Q: What is the target?

A: A protein containing the C-terminal treble-clef zinc-finger domain of an elongation factor G-binding protein.

Q: These are the starting sequences.

Target: MNPLTEKQIRASFVNATRREATQATLPDLAEPAWDRLDYLGWQDRRAPLSAYVVLELDGAPTGVLLRASAAPASGRRRKALCAWCRDLASVGAMLYVARRGGASGRAGNTIGTLVCEDFSCSRNTRRPPTSAESGTGIEAIADQVVAERIAGLRERSTQFVRDVLATS

Minibinder: RRENLLKELERTFEYLKKHAAGKPVPITAKGLSKSEKREVKEFFERKLADEPIPGLTISFFFPDN

Predicted structure:
Amino acid sequence: MNPLTEKQIRASFVNATRREATQATLPDLAEPAWDRLDYLGWQDRRAPLSAYVVLELDGAPTGVLLRASAAPASGRRRKALCAWCRDLASVGAMLYVARRGGASGRAGNTIGTLVCEDFSCSRNTRRPPTSAESGTGIEAIADQVVAERIAGLRERSTQFVRDVLATS
Amino acid sequence: RRENLLKELERTFEYLKKHAAGKPVPITAKGLSKSEKREVKEFFERKLADEPIPGLTISFFFPDN
């Protein structure tokens, strides 16, 4: 994705109040490999239950404020298939919950998604396929498998953001 | 009344464990109080932390009364 500025990120949130957008703790924007990212996601280091995702929707940066769900009773987060990248999350899957935009969110409507806790989806989709996944190990087929994973990640993450904006 | 809500939520969660298929799952109910809406969301958040359902997206939709 194109590199984002702090101003672009803070202006992009569709389900945050002005105060929430202003008070968000951003990551170091020089650190991401932007050309290998399909979305920017991070946990707020000053507010451990707050997280954020920013992606391109219809040609514009569009951000969503997320809340991390409660820790499991066992204290250990279980691995599960990510709803966006469809990979088994290496550090565990987190149920992140977004308040819907506008009046719907004020009525208490939310949408939650079980995704990589560390927002590693773009890395996971770009890992080399196994022979079982590509069927042969041929490099051209492996590239097609990776391209399909990336397309699926973009489709499903973008659809989540559209669902946050949906009025019904 | 509250016991009936919890029983229904347990049934719904067991159904989701067996039948979730990668589509967003709507959880909707009419006539819930603010505290009941919070209870429903907290129930599923707690259950999913302990027993994650692969690839789940879950939508909580409480229509205006």
């Amino acid at each position: 994705m194109n590199p984002l500025t702090e101003k672009q990120i803070r202006a992009s949130f569709v389900n945050a109040t002005r105060r929430e957008a202003t008070q968000a703790t951003l990551p170091d924007l020089a650190e991401p490999a932007w050309d290998r990212l399909d979305y920017l996601g991070w946990q707020d280091r000053r507010a451990p239950l707050s997280a954020y995702v920013v992606l391109e929707l219809d040609g514009a940066p569009t951000g969503v404020l997320l809340r991390a769900s409660a820790a499991p009773a066992s204290g250990r987060r279980r691995k599960a298939l990510c709803a966006w990248c469809r990979d088994l999350a290496s550090v565990g899957a987190m149920l992140y919950v977004a308040r819907r935009g506008g009046a719907s969110g004020r009525a208490g409507n939310t949408i939650g998604t079980l995704v990589c806790e560390d927002f590693s989806c773009s890395r996971n989709t770009r890992r080399p396929p196994t022979s079982a996944e590509s069927g042969t190990g041929i490099e051209a087929i492996a590239d097609q498998v990776v391209a399909e994973r990336i397309a699926g990640l973009r489709e499903r993450s973008t659809q989540f953001v559209r669902d946050v904006l949906a009025t019904s | 009344r509250r016991e009936n809500l919890l029983k229904e939520l347990e049934r719904t969660f067991e159904y989701l464990k067996k039948h979730a298929a990668g589509k967003p799952v709507p959880i909707t109910a009419k006539g819930l109080s603010k505290s009941e809406k919070r209870e429903v969301k907290e129930f599923f958040e707690r259950k999913l932390a302990d027993e994650p359902i692969p690839g789940l997206t879950i939508s909580f939709f409480f229509p205006d009364n």

Where is the site?

A: Mainly on the target's strands at Ala93 to Val97 and Thr110 to Leu114, plus nearby loops. The binder's second helix lies against it, and its second strand pairs with the target's backbone. All structures and binding effects here are model predictions, with nothing measured.

Q: Ala49, in the binder's second helix, rests against target Pro72. How would you characterise the effect of A49M?

A: Unfavourable: predicted binding suffers. The mutant has no reliable docked position, so contacts cannot explain why.

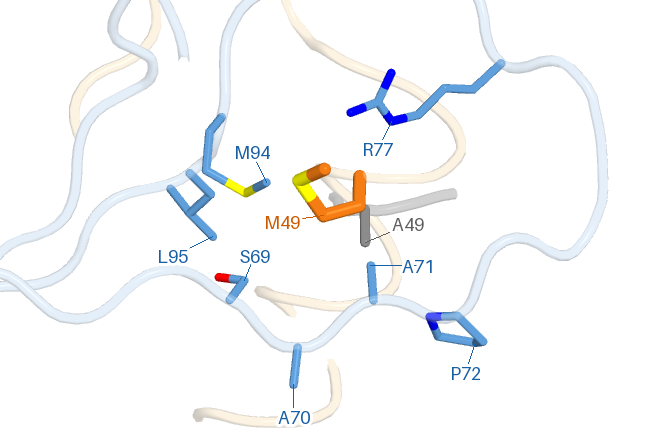
A49M near target Ser69, Pro72, Met94 and Leu95, with the old side chain gray, the new one orange and target residues blue. Throughout, dashed lines are the polar contacts of just the one model drawn; the text counts only contacts that most of the models share.

Q: Binder Pro52 lies against target Arg78 and Ala80, and Phe60 pairs backbones with target Thr110. Does P52R/F60M weaken or strengthen the grip?

A: It is predicted to weaken it, and the placement becomes uncertain. Arginine beside the target's Arg78 could be repelled, but either mutation may be responsible.

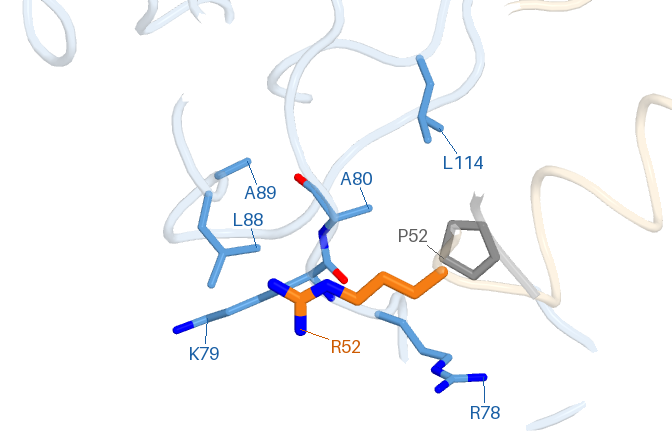
P52R overlaid on the earlier pose, near target Arg78, Lys79 and Ala80.

Q: Leu56, in the binder's loop before the strand, makes a backbone hydrogen bond with target Leu114. Which binds more strongly, L56I or the starting design?

A: The mutant, by a large predicted margin, and it becomes the current lead. Ile56 keeps the bond and adds packing against Leu114, though binder Phe61 loses contact with target Asn109. Isoleucine branches close to the backbone, which probably suits the extended shape needed for strand pairing.

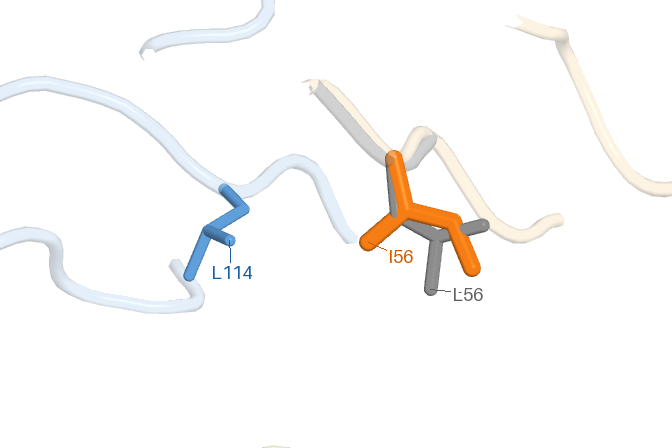
L56I beside target Leu114.

Q: Ile58, in the binder's strand, sits on target Gly112 and pairs with its backbone. What does I58M do to affinity?

A: It sharply reduces predicted affinity, leaving no trustworthy pose. Glycine has no side chain, so its partner may need a precise shape to cover it, which flexible methionine lacks.

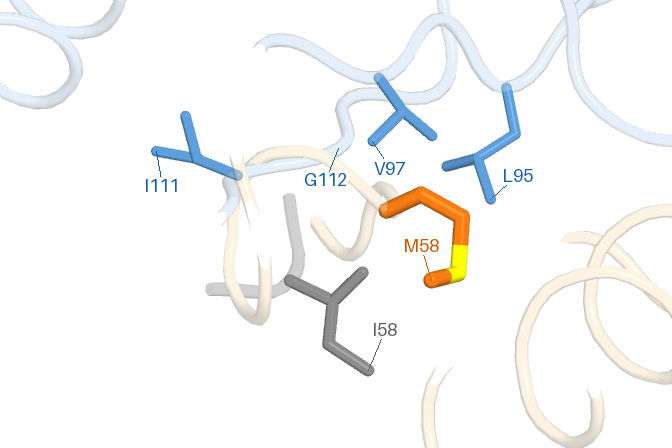
I58M overlaid on the earlier pose, near target Leu95, Val97, Ile111 and Gly112.

Q: Does I58A, at that same contact with target Gly112, reduce affinity?

A: Yes, greatly, in the prediction, and the docking is again unresolved. Alanine probably leaves a gap and favours strands less, so being nonpolar seems insufficient here.

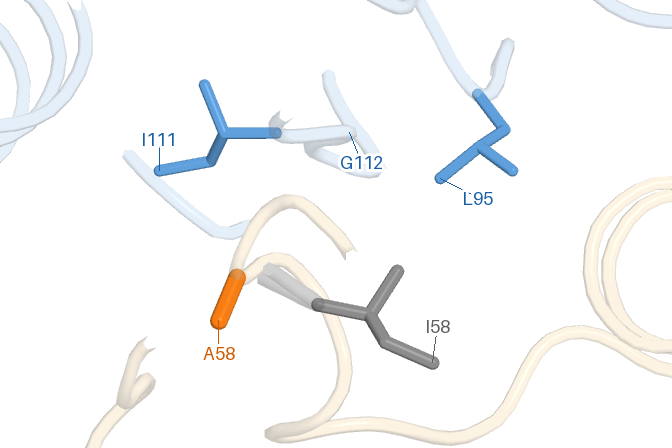
I58A overlaid on the earlier pose, near target Leu95, Ile111 and Gly112.

Q: Binder Ile53, in the loop, only grazes target Leu114. Does I53T strengthen the hold?

A: No, modelled binding gets much weaker, with no dependable pose. So faint a contact does not explain this; perhaps isoleucine's greasy bulk supports the binder's own loop.

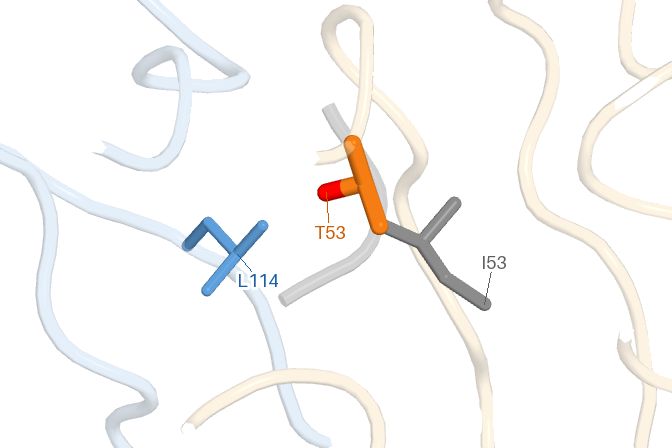
I53T near target Leu114.

Q: Next door, binder Pro54 leans on target Leu81. What is the effect of P54D?

A: Favourable: predicted binding improves, and this becomes the current lead. Asp54 keeps the packing and adds a hydrogen bond to Leu81's backbone, which may secure the loop.

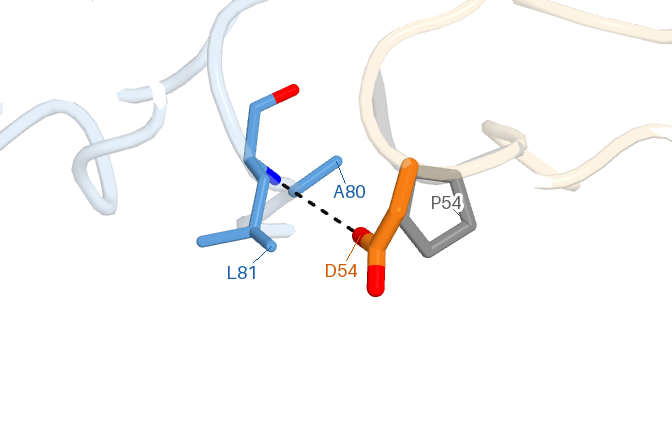
P54D beside target Ala80 and Leu81.

Q: Binder Lys37, in the helix, hydrogen-bonds to target Ala107's backbone, as Asp54 does to Leu81's. Does K37R/D54P weaken or strengthen the grip?

A: Neither; the computed grip is essentially unchanged, so the current lead stays. Arg37 keeps its bond, Pro54 only packs, and binder Ala49 settles against target Pro72. Arginine may offset the loss of aspartate, or aspartate's advantage may be less secure than it looked.

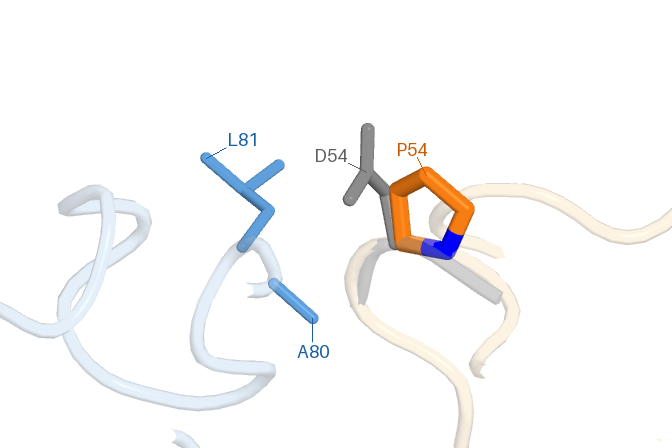
D54P beside target Ala80 and Leu81.

Q: Binder Ala49 in the current lead only brushes target Ala70, Ala71 and Pro72. How does A49M rank against that lead?

A: They look equivalent in predicted binding, and the mutation is not kept. Met49 reaches target Ser69, Pro72, Arg77, Met94 and Leu95 without a clear benefit. It is now tolerated, perhaps because Ile56 and Asp54 steady the interface.

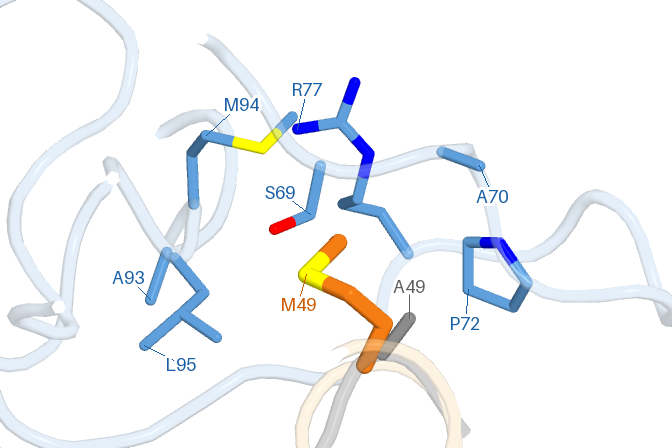
A49M among target Ser69, Pro72, Arg77, Met94 and Leu95.

Q: Pro26, in the binder's first strand, has no lasting target contact. What does P26R do to affinity?

A: It leaves predicted affinity about the same and is not adopted. Arg26 just skims the target's terminal Ser168, probably too peripheral to matter.

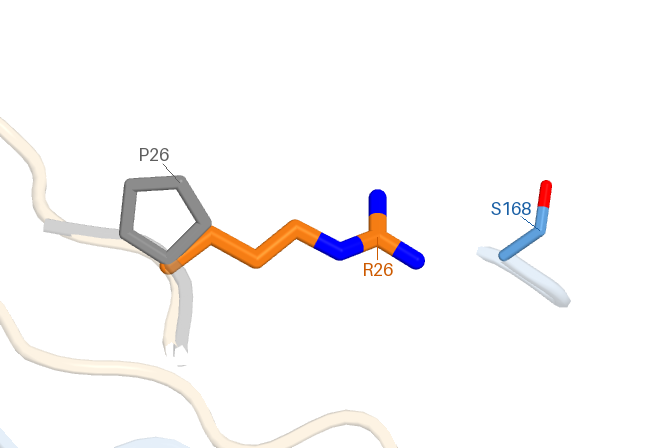
P26R near target Ser168.

Q: Binder Phe60 meets target Thr110 through a backbone hydrogen bond. Does F60N reduce affinity?

A: Yes, predicted affinity falls steeply, and no convincing pose emerges. Asparagine could make the same bond, so the side chain seems to matter, perhaps through hydrophobic packing that holds the strand in place.

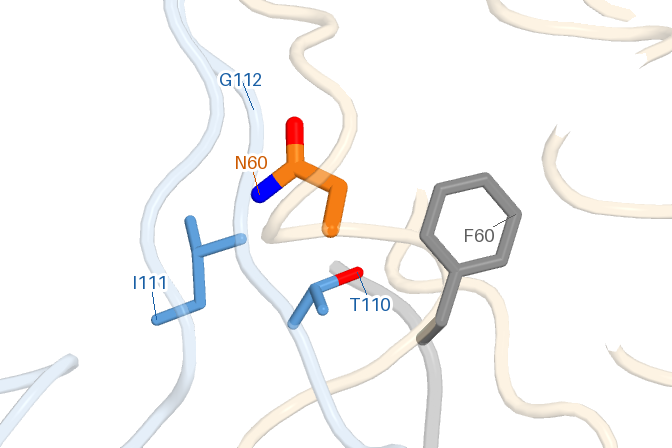
F60N overlaid on the earlier pose, near target Thr110, Ile111 and Gly112.

Q: With binder Ala49 still just brushing the target's Pro72 loop and Phe60 paired with its Thr110, does A49M/F60L strengthen the hold?

A: Yes, it strengthens modelled binding, and both mutations enter the current lead. Met49 packs against target Ser69, Pro72, Met94 and Leu95, and Leu60 keeps the backbone bond. Binder Phe61 gains contact with target Arg100 and Asn109, while binder Ser59 leaves target Ile111. A49M alone was neutral, which points to leucine or the combination, but F60L is not tested alone.

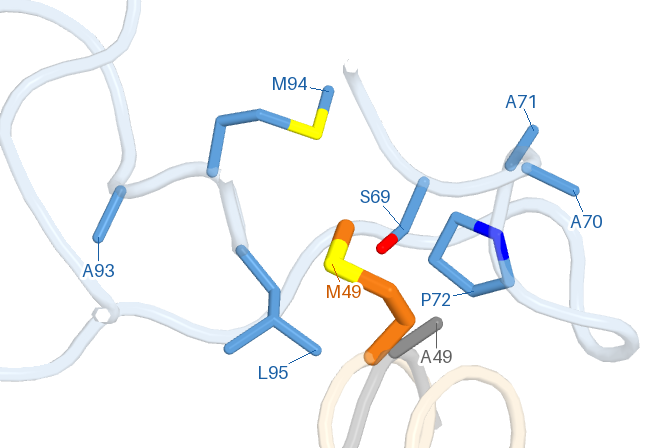
A49M among target Ser69, Pro72, Met94 and Leu95.

Q: Binder Gly55 and Leu60 pair backbones with target Leu81 and Thr110, respectively. How would you characterise G55A/L60F?

A: Unfavourable: computed binding suffers. Both bonds survive and Ala55 touches target Arg86, but binder Lys37, Phe61 and Phe62 lose their contacts with target Ala107, Arg100 and Gly108. Alanine may strain the loop, or phenylalanine may shift the strand; this mutant cannot separate the two.

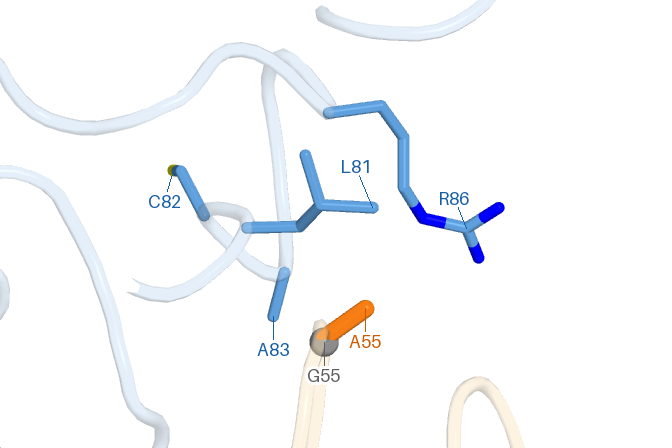
G55A near target Leu81, Cys82, Ala83 and Arg86.

Q: Binder Met49 nestles among target Ser69, Pro72, Met94 and Leu95. Does M49L weaken or strengthen the grip?

A: It weakens it greatly in the prediction. Leu49 only grazes target Ala70 and Pro72, and binder Asp50 loses its hydrogen bond to target Ala73's backbone. Branched leucine may fit poorly where slender methionine threads in and small alanine stays clear.

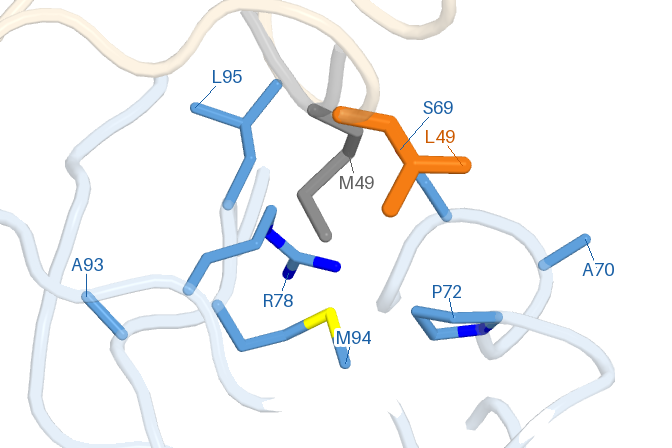
M49L near target Ser69, Ala70, Pro72, Met94 and Leu95.

Q: Binder Leu60 pairs with target Thr110, while Phe62, just past the strand, lies on target Gly108 and hydrogen-bonds through its backbone to Asn109. How does L60I/F62L rank against the current lead?

A: The lead is predicted to bind more strongly. The mutant keeps those bonds but loses the Gly108 packing, along with the contacts of binder Lys37 and Lys41 to target Ala107 and Thr110. A flat ring may cover glycine better, though Ile60 could also be responsible.

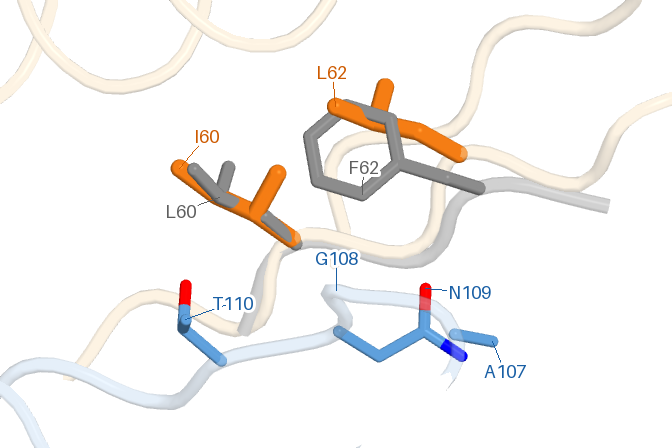
L60I/F62L beside target Ala107, Gly108, Asn109 and Thr110.

Q: Phe44, in the binder's helix, makes glancing contact with target Leu95. What does F44R do to affinity?

A: It reduces predicted affinity. Arg44 hydrogen-bonds to target Thr110, but binder Lys41, Glu45 and Asp50 lose contacts with target Thr110, Val97 and Ala73. A charge near this nonpolar patch may unseat the helix.

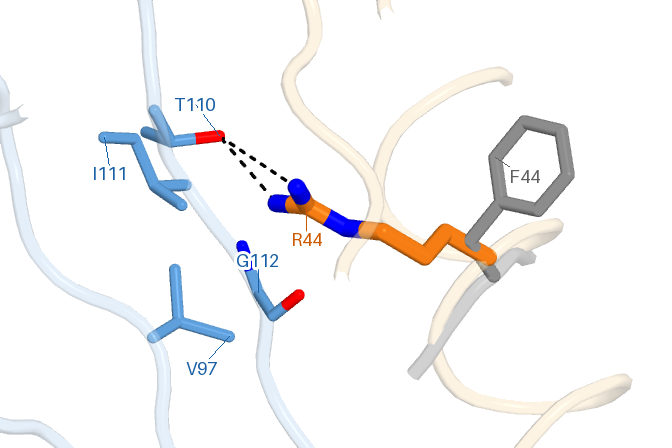
F44R near target Val97, Thr110, Ile111 and Gly112.

Q: Binder Gly55 pairs with target Leu81, and Ile58 pairs with and covers target Gly112. Does G55P/I58F reduce affinity?

A: Yes, by a large computed margin, with no reliable placement. Proline cannot donate a backbone hydrogen bond and phenylalanine may crowd the strand, so either could be the cause.

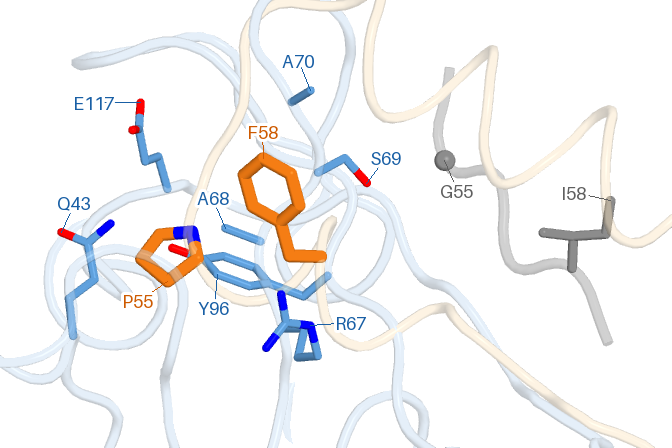
G55P/I58F overlaid on the earlier pose, with target Gln43, Arg67, Ser69, Tyr96 and Glu117.

Q: Binder Leu60 has its backbone bond to target Thr110. Does L60N strengthen the hold?

A: No, predicted binding gets far weaker and the pose is uncertain. Asparagine is close to leucine in size, so its polarity or poor strand preference is the likelier problem.

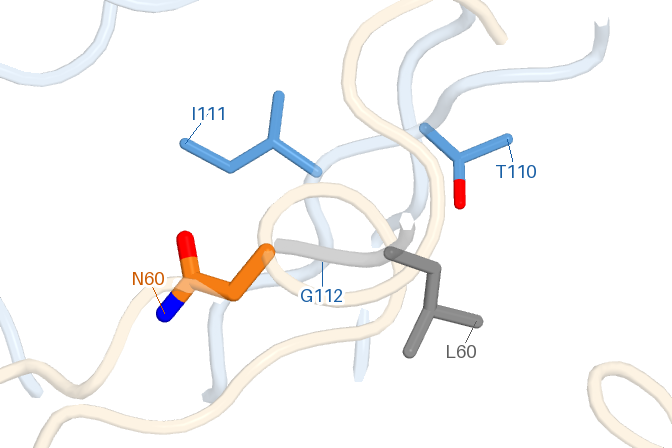
L60N overlaid on the earlier pose, near target Thr110, Ile111 and Gly112.

Q: Lys41, in the binder's helix, hydrogen-bonds to target Gly108's backbone and lies against Thr110. What is the effect of K41R?

A: Neutral: predicted binding is essentially unaltered, and the current lead stays. Arg41 keeps both contacts, though binder Asp50 loses its bond to target Ala73. Either long, basic side chain seems able to reach the backbone oxygen.

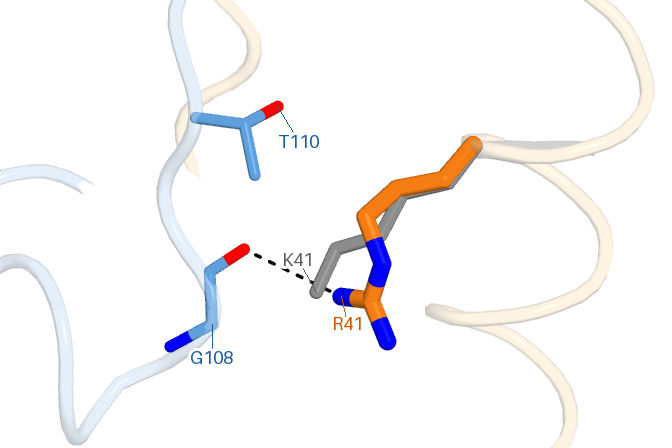
K41R beside target Gly108 and Thr110.

Q: Which design is best overall?

A: The one carrying A49M/P54D/L56I/F60L. It is predicted to bind far better than the starting design, with a confidently modelled interface.

Its sequence: RRENLLKELERTFEYLKKHAAGKPVPITAKGLSKSEKREVKEFFERKLMDEPIDGITISLFFPDN

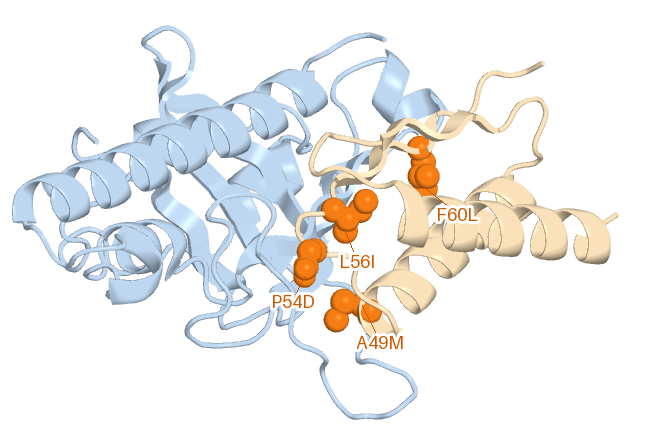
The final complex, with the target pale blue, the binder pale orange and the side chains that differ from the start as orange spheres.

Q: What does this target want from a binder?

A: The predictions favour a strand that pairs with the target from Thr110 to Leu114, with nonpolar side chains at alternate binder positions: Ile56 against Leu114, Ile58 over Gly112, and Leu60 opposite Thr110. The binder's loop does well with hydrophobic Ile53, and with Gly55 and, less certainly, Asp54 bonding to target Leu81. Binder Phe62 covers target Gly108, though neither it nor Gly55 is varied alone.

On the binder's helix, they favour lysine or arginine at 37 and 41 to reach the target's backbone, phenylalanine over arginine at 44, and, alongside Leu60, methionine at 49 reaching target Met94 and Leu95. They argue against leucine at 49, threonine at 53, alanine or methionine at 58, and asparagine at 60.